Mutational analysis of a nanobody designed against a molybdopterin synthase sulfur carrier

The starting design is a 121-residue nanobody (VHH) modelled with all three of its complementarity-determining regions (CDRs) against the sulfur carrier subunit of bacterial molybdopterin synthase. All structures and binding effects described here come from computation, not experiment, and may be mistaken. Residues are numbered sequentially along each chain, without an antibody numbering scheme.

Target sequence: MITVHIKLFALGRELIGTGELDWNCPEGTTVETLLKQLKNEYPRFAELTSFLTAVNMEYVEPNTALKDGDEVAIIPPVSGG

Starting nanobody sequence: QVQLVESGGGLVQPGGSLRLSCAASGISFSIALTGWYRQAPGKQRELVARSILGVEEKYADSVKGRFTISRDNDKSTVYLQMNSLKPEDTAVYYCNIVGYLRGEPGPVKSWGQGTQVTVSS

In silico complex, binder last:
């Protein structure tokens, strides 16, 4: 089992109700699998239809494997000025 | 596919300041992730500064208190303000933007070609 630190921004933060979550998952869990697990625990997360994922502040593809202690940021589009 | 252009580099004396800019010509991003990196001759590229949405920022220890990352969302431009420059800051500086581009189904990742910063008396 590994623990990752999920950071949520903008609409994602609103839908989940927090900006930070610690998440326990099996070793070898990918970003894609993590997102499915998050949707199962927080059904409203499915309302977030557009976002990118960063691991340790770097953009990653969904098939990226996670490591213990990784910071996983879920970053939807935001209206800027 | 999107090419970023860094500008603002050059030759400066120790203690001087430069402001680097990074943007895609004629293209508007909704900026999500930004980063500045540098590479000196014979060294590996290293992180200088990163930001998520302008609300989380991280700096290399060697530049804390001297460098500031910022952005102008209206211009889809990222900046690096470099103050109190030292000869050790001499490097090619690269920017990275990951964001949402109008007309694209997903995020777009872009790098610049680099701009030379030389700190020498």
């Amino acid at each position: 089992m590994i623990t990752v630190h999920i950071k949520l921004f903008a609409l994602g933060r609103e839908l989940i109700g927090t900006g930070e979550l610690d998440w326990n998952c099996p070793e070898g869990t990918t970003v894609e699998t993590l997102l499915k697990q998050l949707k199962n625990e927080y059904p409203r997360f499915a309302e977030l239809t557009s976002f990118l994922t960063a691991v340790n502040m770097e953009y990653v593809e969904p098939n990226t494997a996670l490591k213990d202690g990784d910071e996983v940021a879920i970053i939807p589009p935001v209206s800027g000025g | 596919q999107v090419q970023l252009v860094e500008s603002g580099g050059g030759l400066v004396q120790p203690g001087g300041s430069l402001r680097l800019s990074c943007a895609a010509s004629g293209i508007s991003f909704s900026i999500a992730l930004t980063g500045w990196y540098r590479q000196a001759p014979g060294k590996q590229r290293e992180l200088v500064a990163r930001s998520i949405l302008g609300v989380e920022e991280k700096y290399a220890d060697s530049v804390k208190g001297r460098f500031t990352i910022s952005r102008d969302n209206d211009k889809s431009t990222v900046y690096l303000q470099m103050n109190s420059l030292k000869p050790e800051d001499t490097a090619v500086y690269y920017c990275n933007i990951v964001g949402y581009l109008r007309g694209e189904p997903g995020p777009v990742k872009s790098w610049g070609q680099g701009t030379q910063v030389t700190v020498s008396s």

In CDR1, Leu33 lies against the target's Leu52, Ala54, Tyr59 and Ile75, while Ser30 hydrogen-bonds to the backbone of target Val78. CDR2 covers the target's Phe9, Met57, Glu58 and Ile75, and its Glu56 forms a salt bridge with target Lys7. In CDR3, Val98, Pro107 and Lys109 gather around target Tyr59, and Tyr100 meets the target's Phe51, Leu52, Pro76 and Pro77. Each mutant is made from, and compared with, the best design so far, called the baseline.

1. The mutant carrying L33N in CDR1 and P107F in CDR3 is a far poorer predicted binder. It cannot be placed reliably on the target, so its contacts are unknown. In the baseline, both mutated residues touch the target's Leu52 and Tyr59. A polar amide may be ill suited to this hydrophobic surface, or the phenyl ring may be too bulky, and the two effects cannot be separated.

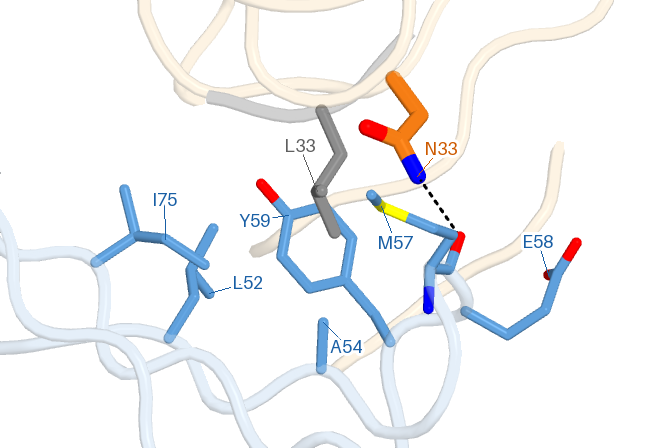
The L33N site near target Leu52, Ala54, Tyr59 and Ile75, with the old side chain in gray, the new one in orange and target residues in blue. The close-ups each come from a single predicted structure, whose polar contacts are dashed; the text follows the consensus of the predictions, so the two can differ.

2. With L33F in CDR1 and L53P in CDR2, predicted binding is greatly reduced. No dependable bound arrangement emerges. Phenylalanine keeps position 33 hydrophobic but may crowd the space that leucine fills. Proline restricts the CDR2 backbone and removes the leucine that reaches the target's Phe9 and Ile75. Either could account for the loss.

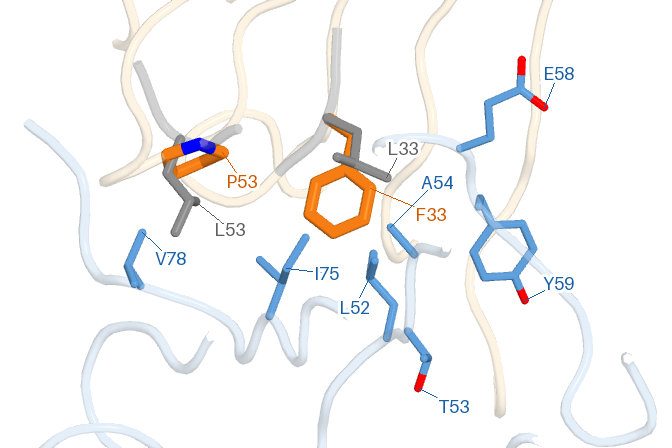
L33F and L53P superimposed on the baseline pose, with target Leu52, Ala54, Tyr59, Ile75 and Val78.

3. Combining L33I with Y100P in CDR3 is predicted to diminish binding. The placement of this mutant is also uncertain. Isoleucine matches leucine in size but branches nearer the backbone. Proline lacks the ring with which Tyr100 covers the target's Phe51, Leu52, Pro76 and Pro77, and cannot reproduce its hydrogen bonds to the backbone of target Leu52 and Ile75. Both mutations plausibly disturb the fit.

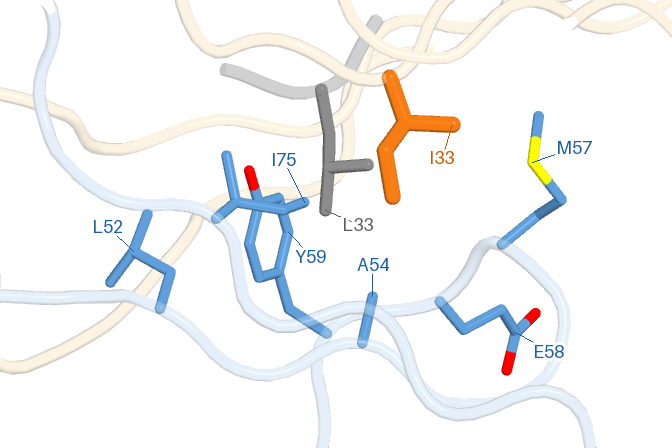
The L33I site with target Leu52, Ala54, Tyr59 and Ile75.

4. The CDR3 mutation K109R leaves predicted binding essentially unchanged. Arginine rests against target Tyr59 just as lysine does. Both are long and positively charged, so the exchange appears to offer this surface nothing new. The baseline keeps Lys109.

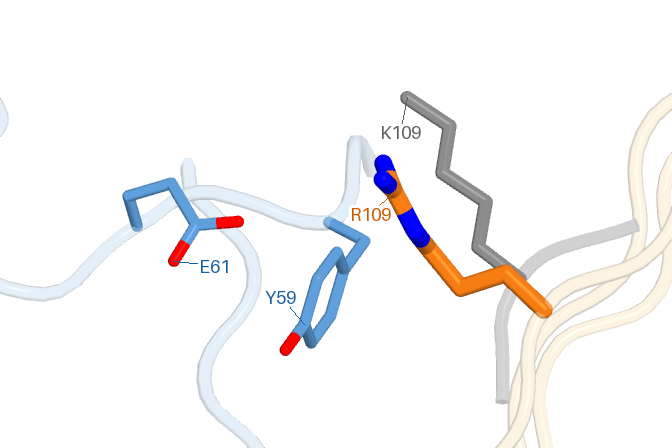
K109R beside target Tyr59 and Glu61.

5. The mutant with S30D in CDR1 and Y100F in CDR3 is a better predicted binder. Asp30 keeps the hydrogen bond to the backbone of target Val78, adds one to that of Ser79 and touches Pro77. Phe100 gives up the tyrosine's hydrogen bonds but retains its contacts with the target's Phe51, Leu52, Pro76 and Pro77, which suggests that the ring matters more than the hydroxyl. This comparison cannot apportion the gain, and both mutations enter the baseline.

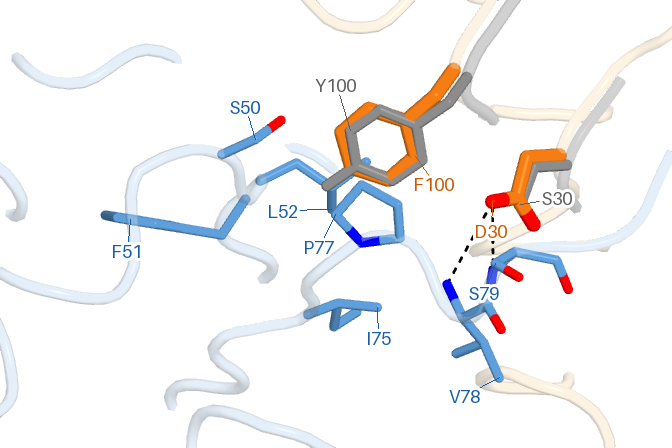
Y100F and S30D with target Phe51, Leu52, Ile75, Pro77, Val78 and Ser79.

6. After E57T in CDR2, predicted binding is about the same. Glutamate and threonine alike only graze target Met57. The negative charge at this peripheral position therefore seems dispensable, but threonine brings no advantage and is not retained.

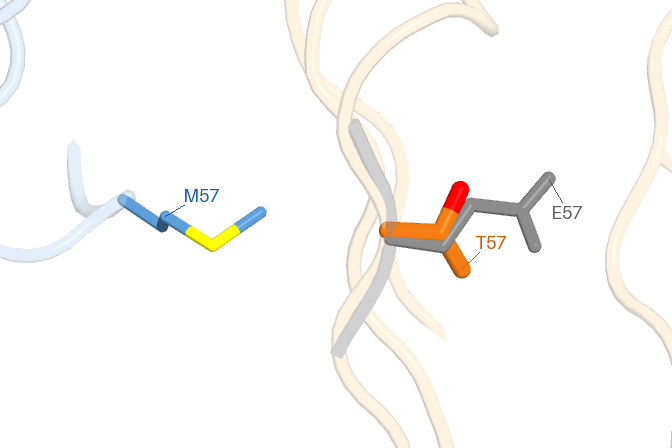
E57T next to target Met57.

7. F29G in CDR1, together with E56L in CDR2, gives what is expected to be a weaker binder. Glu56 pairs with target Lys7 and lies against Phe9, whereas Leu56 does neither and touches target Met57 instead. The lost salt bridge is a plausible cause. Position 29 has no lasting contact with the target in either form, although glycine could loosen CDR1 and contribute indirectly.

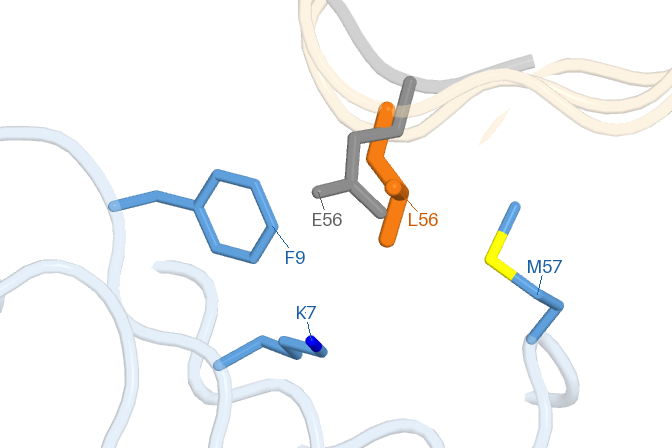
E56L with target Lys7, Phe9 and Met57.

8. Predicted binding is reduced by the CDR2 pair R50I and V55M. In the current baseline, Arg50 forms a salt bridge with target Glu58, hydrogen-bonds to the backbone of Asn56 and lies along Met57. Ile50 keeps only the Met57 contact. Met55 stays on target Phe9 and also reaches Met57, and the binder's Val98 gains target Leu52. However, the binder's Leu33 loses target Ala54 and Ile75, and Asp30 loses target Pro77. The added hydrophobic contacts apparently do not repay these losses, though neither mutation is tested alone.

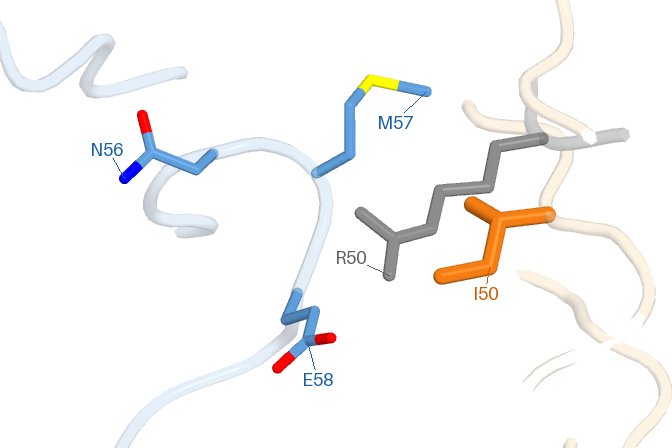
R50I with target Asn56, Met57 and Glu58.

9. The F100R mutant is a poorer predicted binder. Arginine hydrogen-bonds to target Ser50 and the backbone of Phe51, and still touches Phe51, Leu52 and Pro77, but it misses Pro76. Elsewhere, the binder's Asp30 loses its bond to target Ser79, and Leu33 parts from target Leu52. A flexible, charged chain probably fills this largely nonpolar site less well than a phenyl ring, despite its new hydrogen bonds.

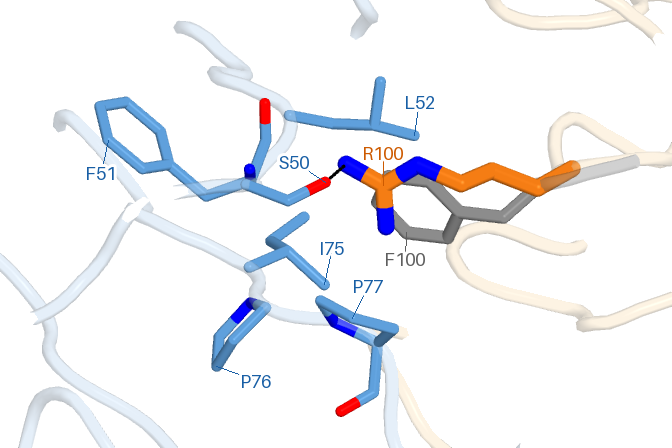
F100R with target Ser50, Phe51, Leu52, Pro76 and Pro77.

10. E57Y and F100L together are predicted to diminish binding. Tyr57, like the glutamate, only brushes target Met57. Leu100 touches the target's Ser50, Phe51, Leu52 and Pro77 but not Pro76, and the binder's Asp30 and Leu33 lose the same contacts as in the arginine mutant. This resemblance points to position 100 as the likelier cause, and suggests that hydrophobicity alone does not replace the ring's shape.

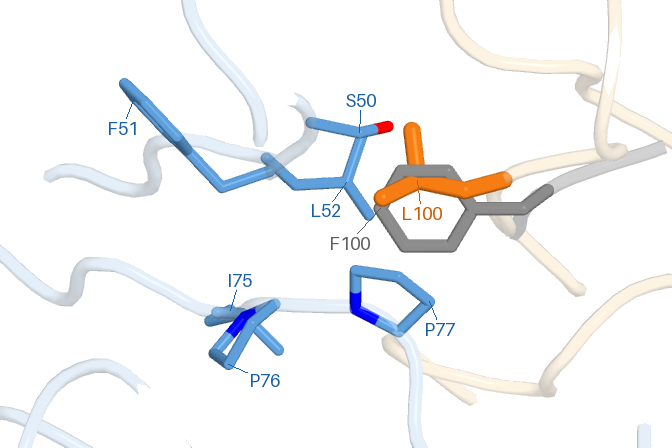
F100L with target Ser50, Phe51, Leu52, Pro76 and Pro77.

11. The CDR1 mutant bearing A32Q and L33S is expected to be a much weaker binder. The modelling does not settle on a complex. In the baseline, Ala32 touches target Leu52 and Leu33 spans the adjoining hydrophobic patch. Glutamine may be too large for the first site, while serine would probably leave the second underfilled, and both add polarity to a nonpolar contact.

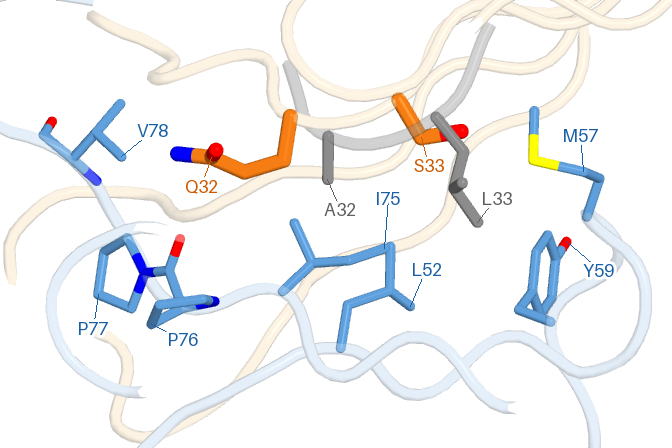
L33S and A32Q with target Leu52, Met57, Tyr59, Ile75 and Pro77.

12. With L33T and E56N, predicted binding is sharply reduced. Again there is no trustworthy complex to inspect. Threonine is shorter and more polar than the leucine that meets the target's Leu52, Ala54, Tyr59 and Ile75, and neutral asparagine cannot form the salt bridge with target Lys7. Two separate parts of the interface may thus be weakened at once.

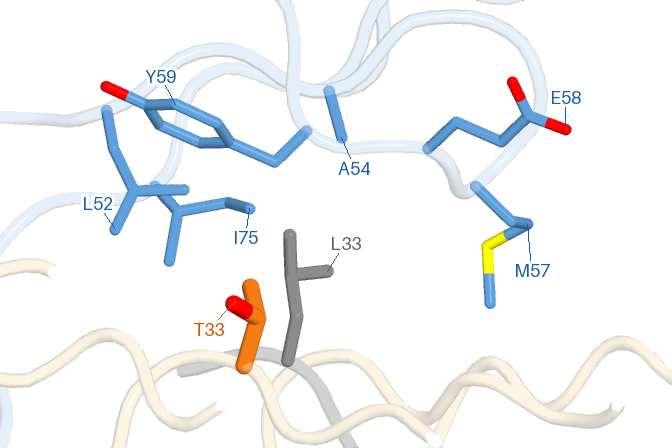
The L33T site with target Leu52, Ala54, Tyr59 and Ile75.

13. On its own, P107L in CDR3 is predicted to boost binding greatly. Leucine touches the same target residues as proline, Leu52 and Tyr59, while the binder's Lys109 gains a salt bridge with target Glu61. Leucine may cover the surface more fully, or removing proline may let CDR3 settle differently. The gain comes even though the binder's Asp30 loses target Pro77 and its hydrogen bonds to Val78 and Ser79, so those bonds appear inessential. Leu107 joins the baseline.

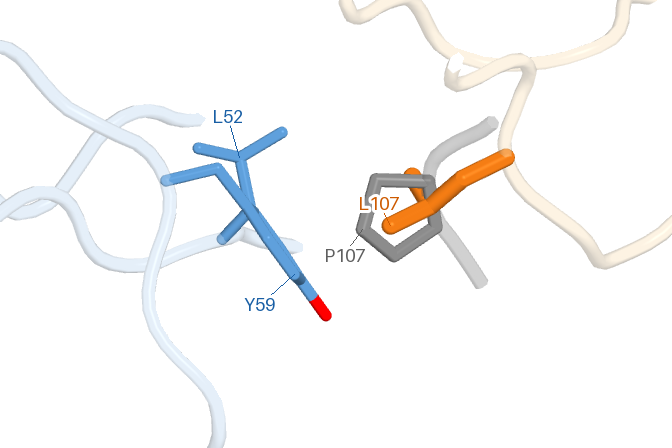
P107L against target Leu52 and Tyr59.

14. The mutant with D30I and L53R is a far poorer predicted binder. Asp30 now rests against target Val78, whereas Ile30 only skims Pro77. Arg53 keeps the leucine's contacts with target Ile75 and Val78 and hydrogen-bonds to the backbone of Pro76, but it abandons Phe9. Exchanging an aromatic contact for a charge beside hydrophobic residues is plausibly costly, although D30I may share responsibility.

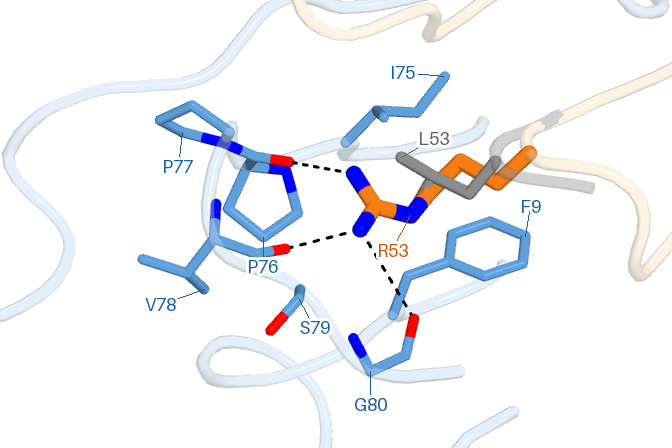
L53R with target Phe9, Ile75, Pro76 and Val78.

15. The single CDR2 mutation S51Y is expected to yield a much weaker binder. Ser51 has only a marginal contact with target Met57, and the mutant cannot be positioned with confidence, so the contacts do not explain the result. Tyrosine may be too large to fit without displacing its interface neighbours in the binder, Arg50 and Ile52.

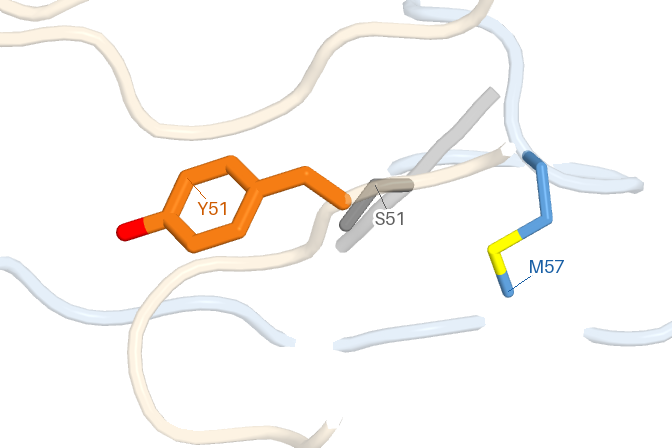
The S51Y site near target Met57.

16. Predicted binding is reduced by D30W. Tryptophan spreads over the target's Pro77, Val78 and Ser79, where aspartate touches only Val78. These residues belong to the target's C-terminal tail, which may be too mobile to reward a large ring. The broader contact does not itself explain the decline.

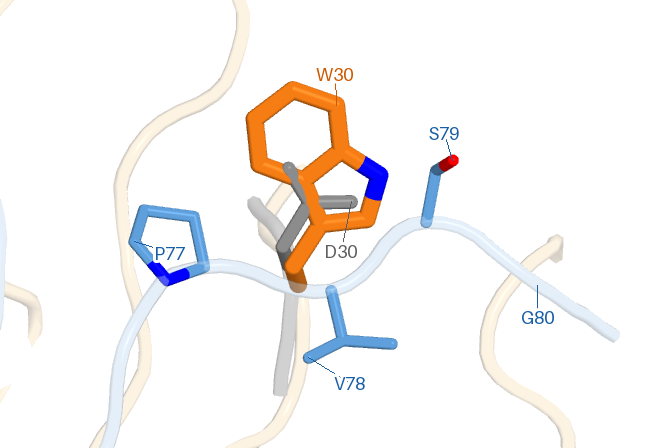
D30W with target Pro77, Val78, Ser79 and Gly80.

17. F100Y, which restores the starting residue, makes a far poorer predicted binder. Phe100 lies against the target's Phe51, Leu52, Pro76 and Pro77, but no reliable arrangement is found with tyrosine. Because the starting design accommodates tyrosine, the cost of the hydroxyl probably depends on its surroundings, which now include Asp30 and Leu107. In this background, the preference for phenylalanine is isolated from any other mutation.

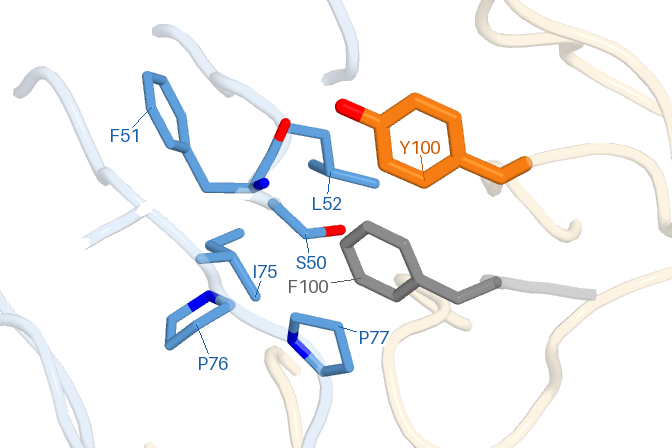
F100Y overlaid on the baseline pose, with target Phe51, Leu52, Ile75, Pro76 and Pro77.

18. L33V is predicted to diminish binding greatly. Valine only just reaches the target's Leu52 and Ile75 and loses Ala54 and Tyr59. CDR2 is affected too: Ile52 and Leu53 leave target Phe9, Arg50 shifts its backbone hydrogen bond from target Asn56 to Met57, and Val55 gains target Met57. As the only unaccompanied mutation at position 33, this gives the clearest evidence that leucine's reach and shape help seat the wider interface.

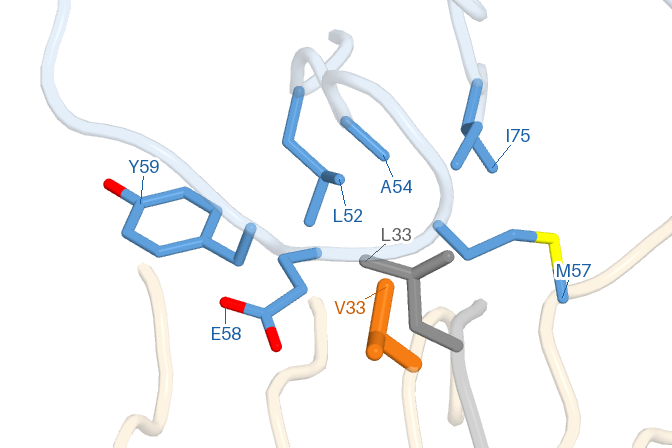
L33V with target Leu52, Ala54, Tyr59 and Ile75.

The best design overall is mutant 13, which carries S30D, Y100F and P107L. It is a far better predicted binder than the starting design, although its modelled interface is only moderately certain.

Final nanobody sequence: QVQLVESGGGLVQPGGSLRLSCAASGISFDIALTGWYRQAPGKQRELVARSILGVEEKYADSVKGRFTISRDNDKSTVYLQMNSLKPEDTAVYYCNIVGFLRGEPGLVKSWGQGTQVTVSS

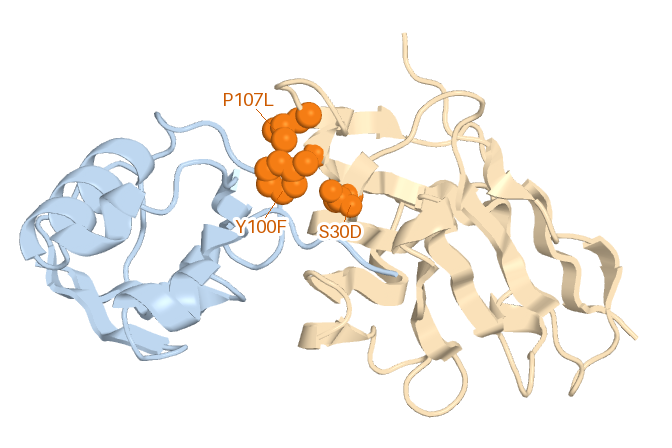
The final complex, with the target in pale blue, the binder in pale orange and the side chains that differ from the start as orange spheres.

For this target, the predictions favor close hydrophobic packing over Leu52, Ala54, Tyr59 and Ile75, supplied by leucines at binder positions 33 and 107, with Val98 alongside. They favor phenylalanine at position 100, against the target's Phe51, Leu52, Pro76 and Pro77. The binder's Ile52, Leu53 and Val55 extend this nonpolar cover to target Phe9, although none is tested individually.

Around this core, the best model pairs the binder's Arg50 with target Glu58, Glu56 with target Lys7, and Lys109 with target Glu61. Evidence for retaining the first two comes only from double mutants, and Glu56 also lies near the like-charged target Glu71. At the target's tail, aspartate is preferred to tryptophan at binder position 30, while the framework residues Asn73 and Asp74 hydrogen-bond to the backbone of target Val78 and Gly81, respectively.

The predictions argue against shortening the binder's Leu33, and no mutant that replaces it matches its baseline. They also disfavor a bulky residue at position 51, arginine or a restored hydroxyl at position 100, and giving up nonpolar fit for extra hydrogen bonds. The modest exchanges E57T and K109R are tolerated but bring no predicted benefit.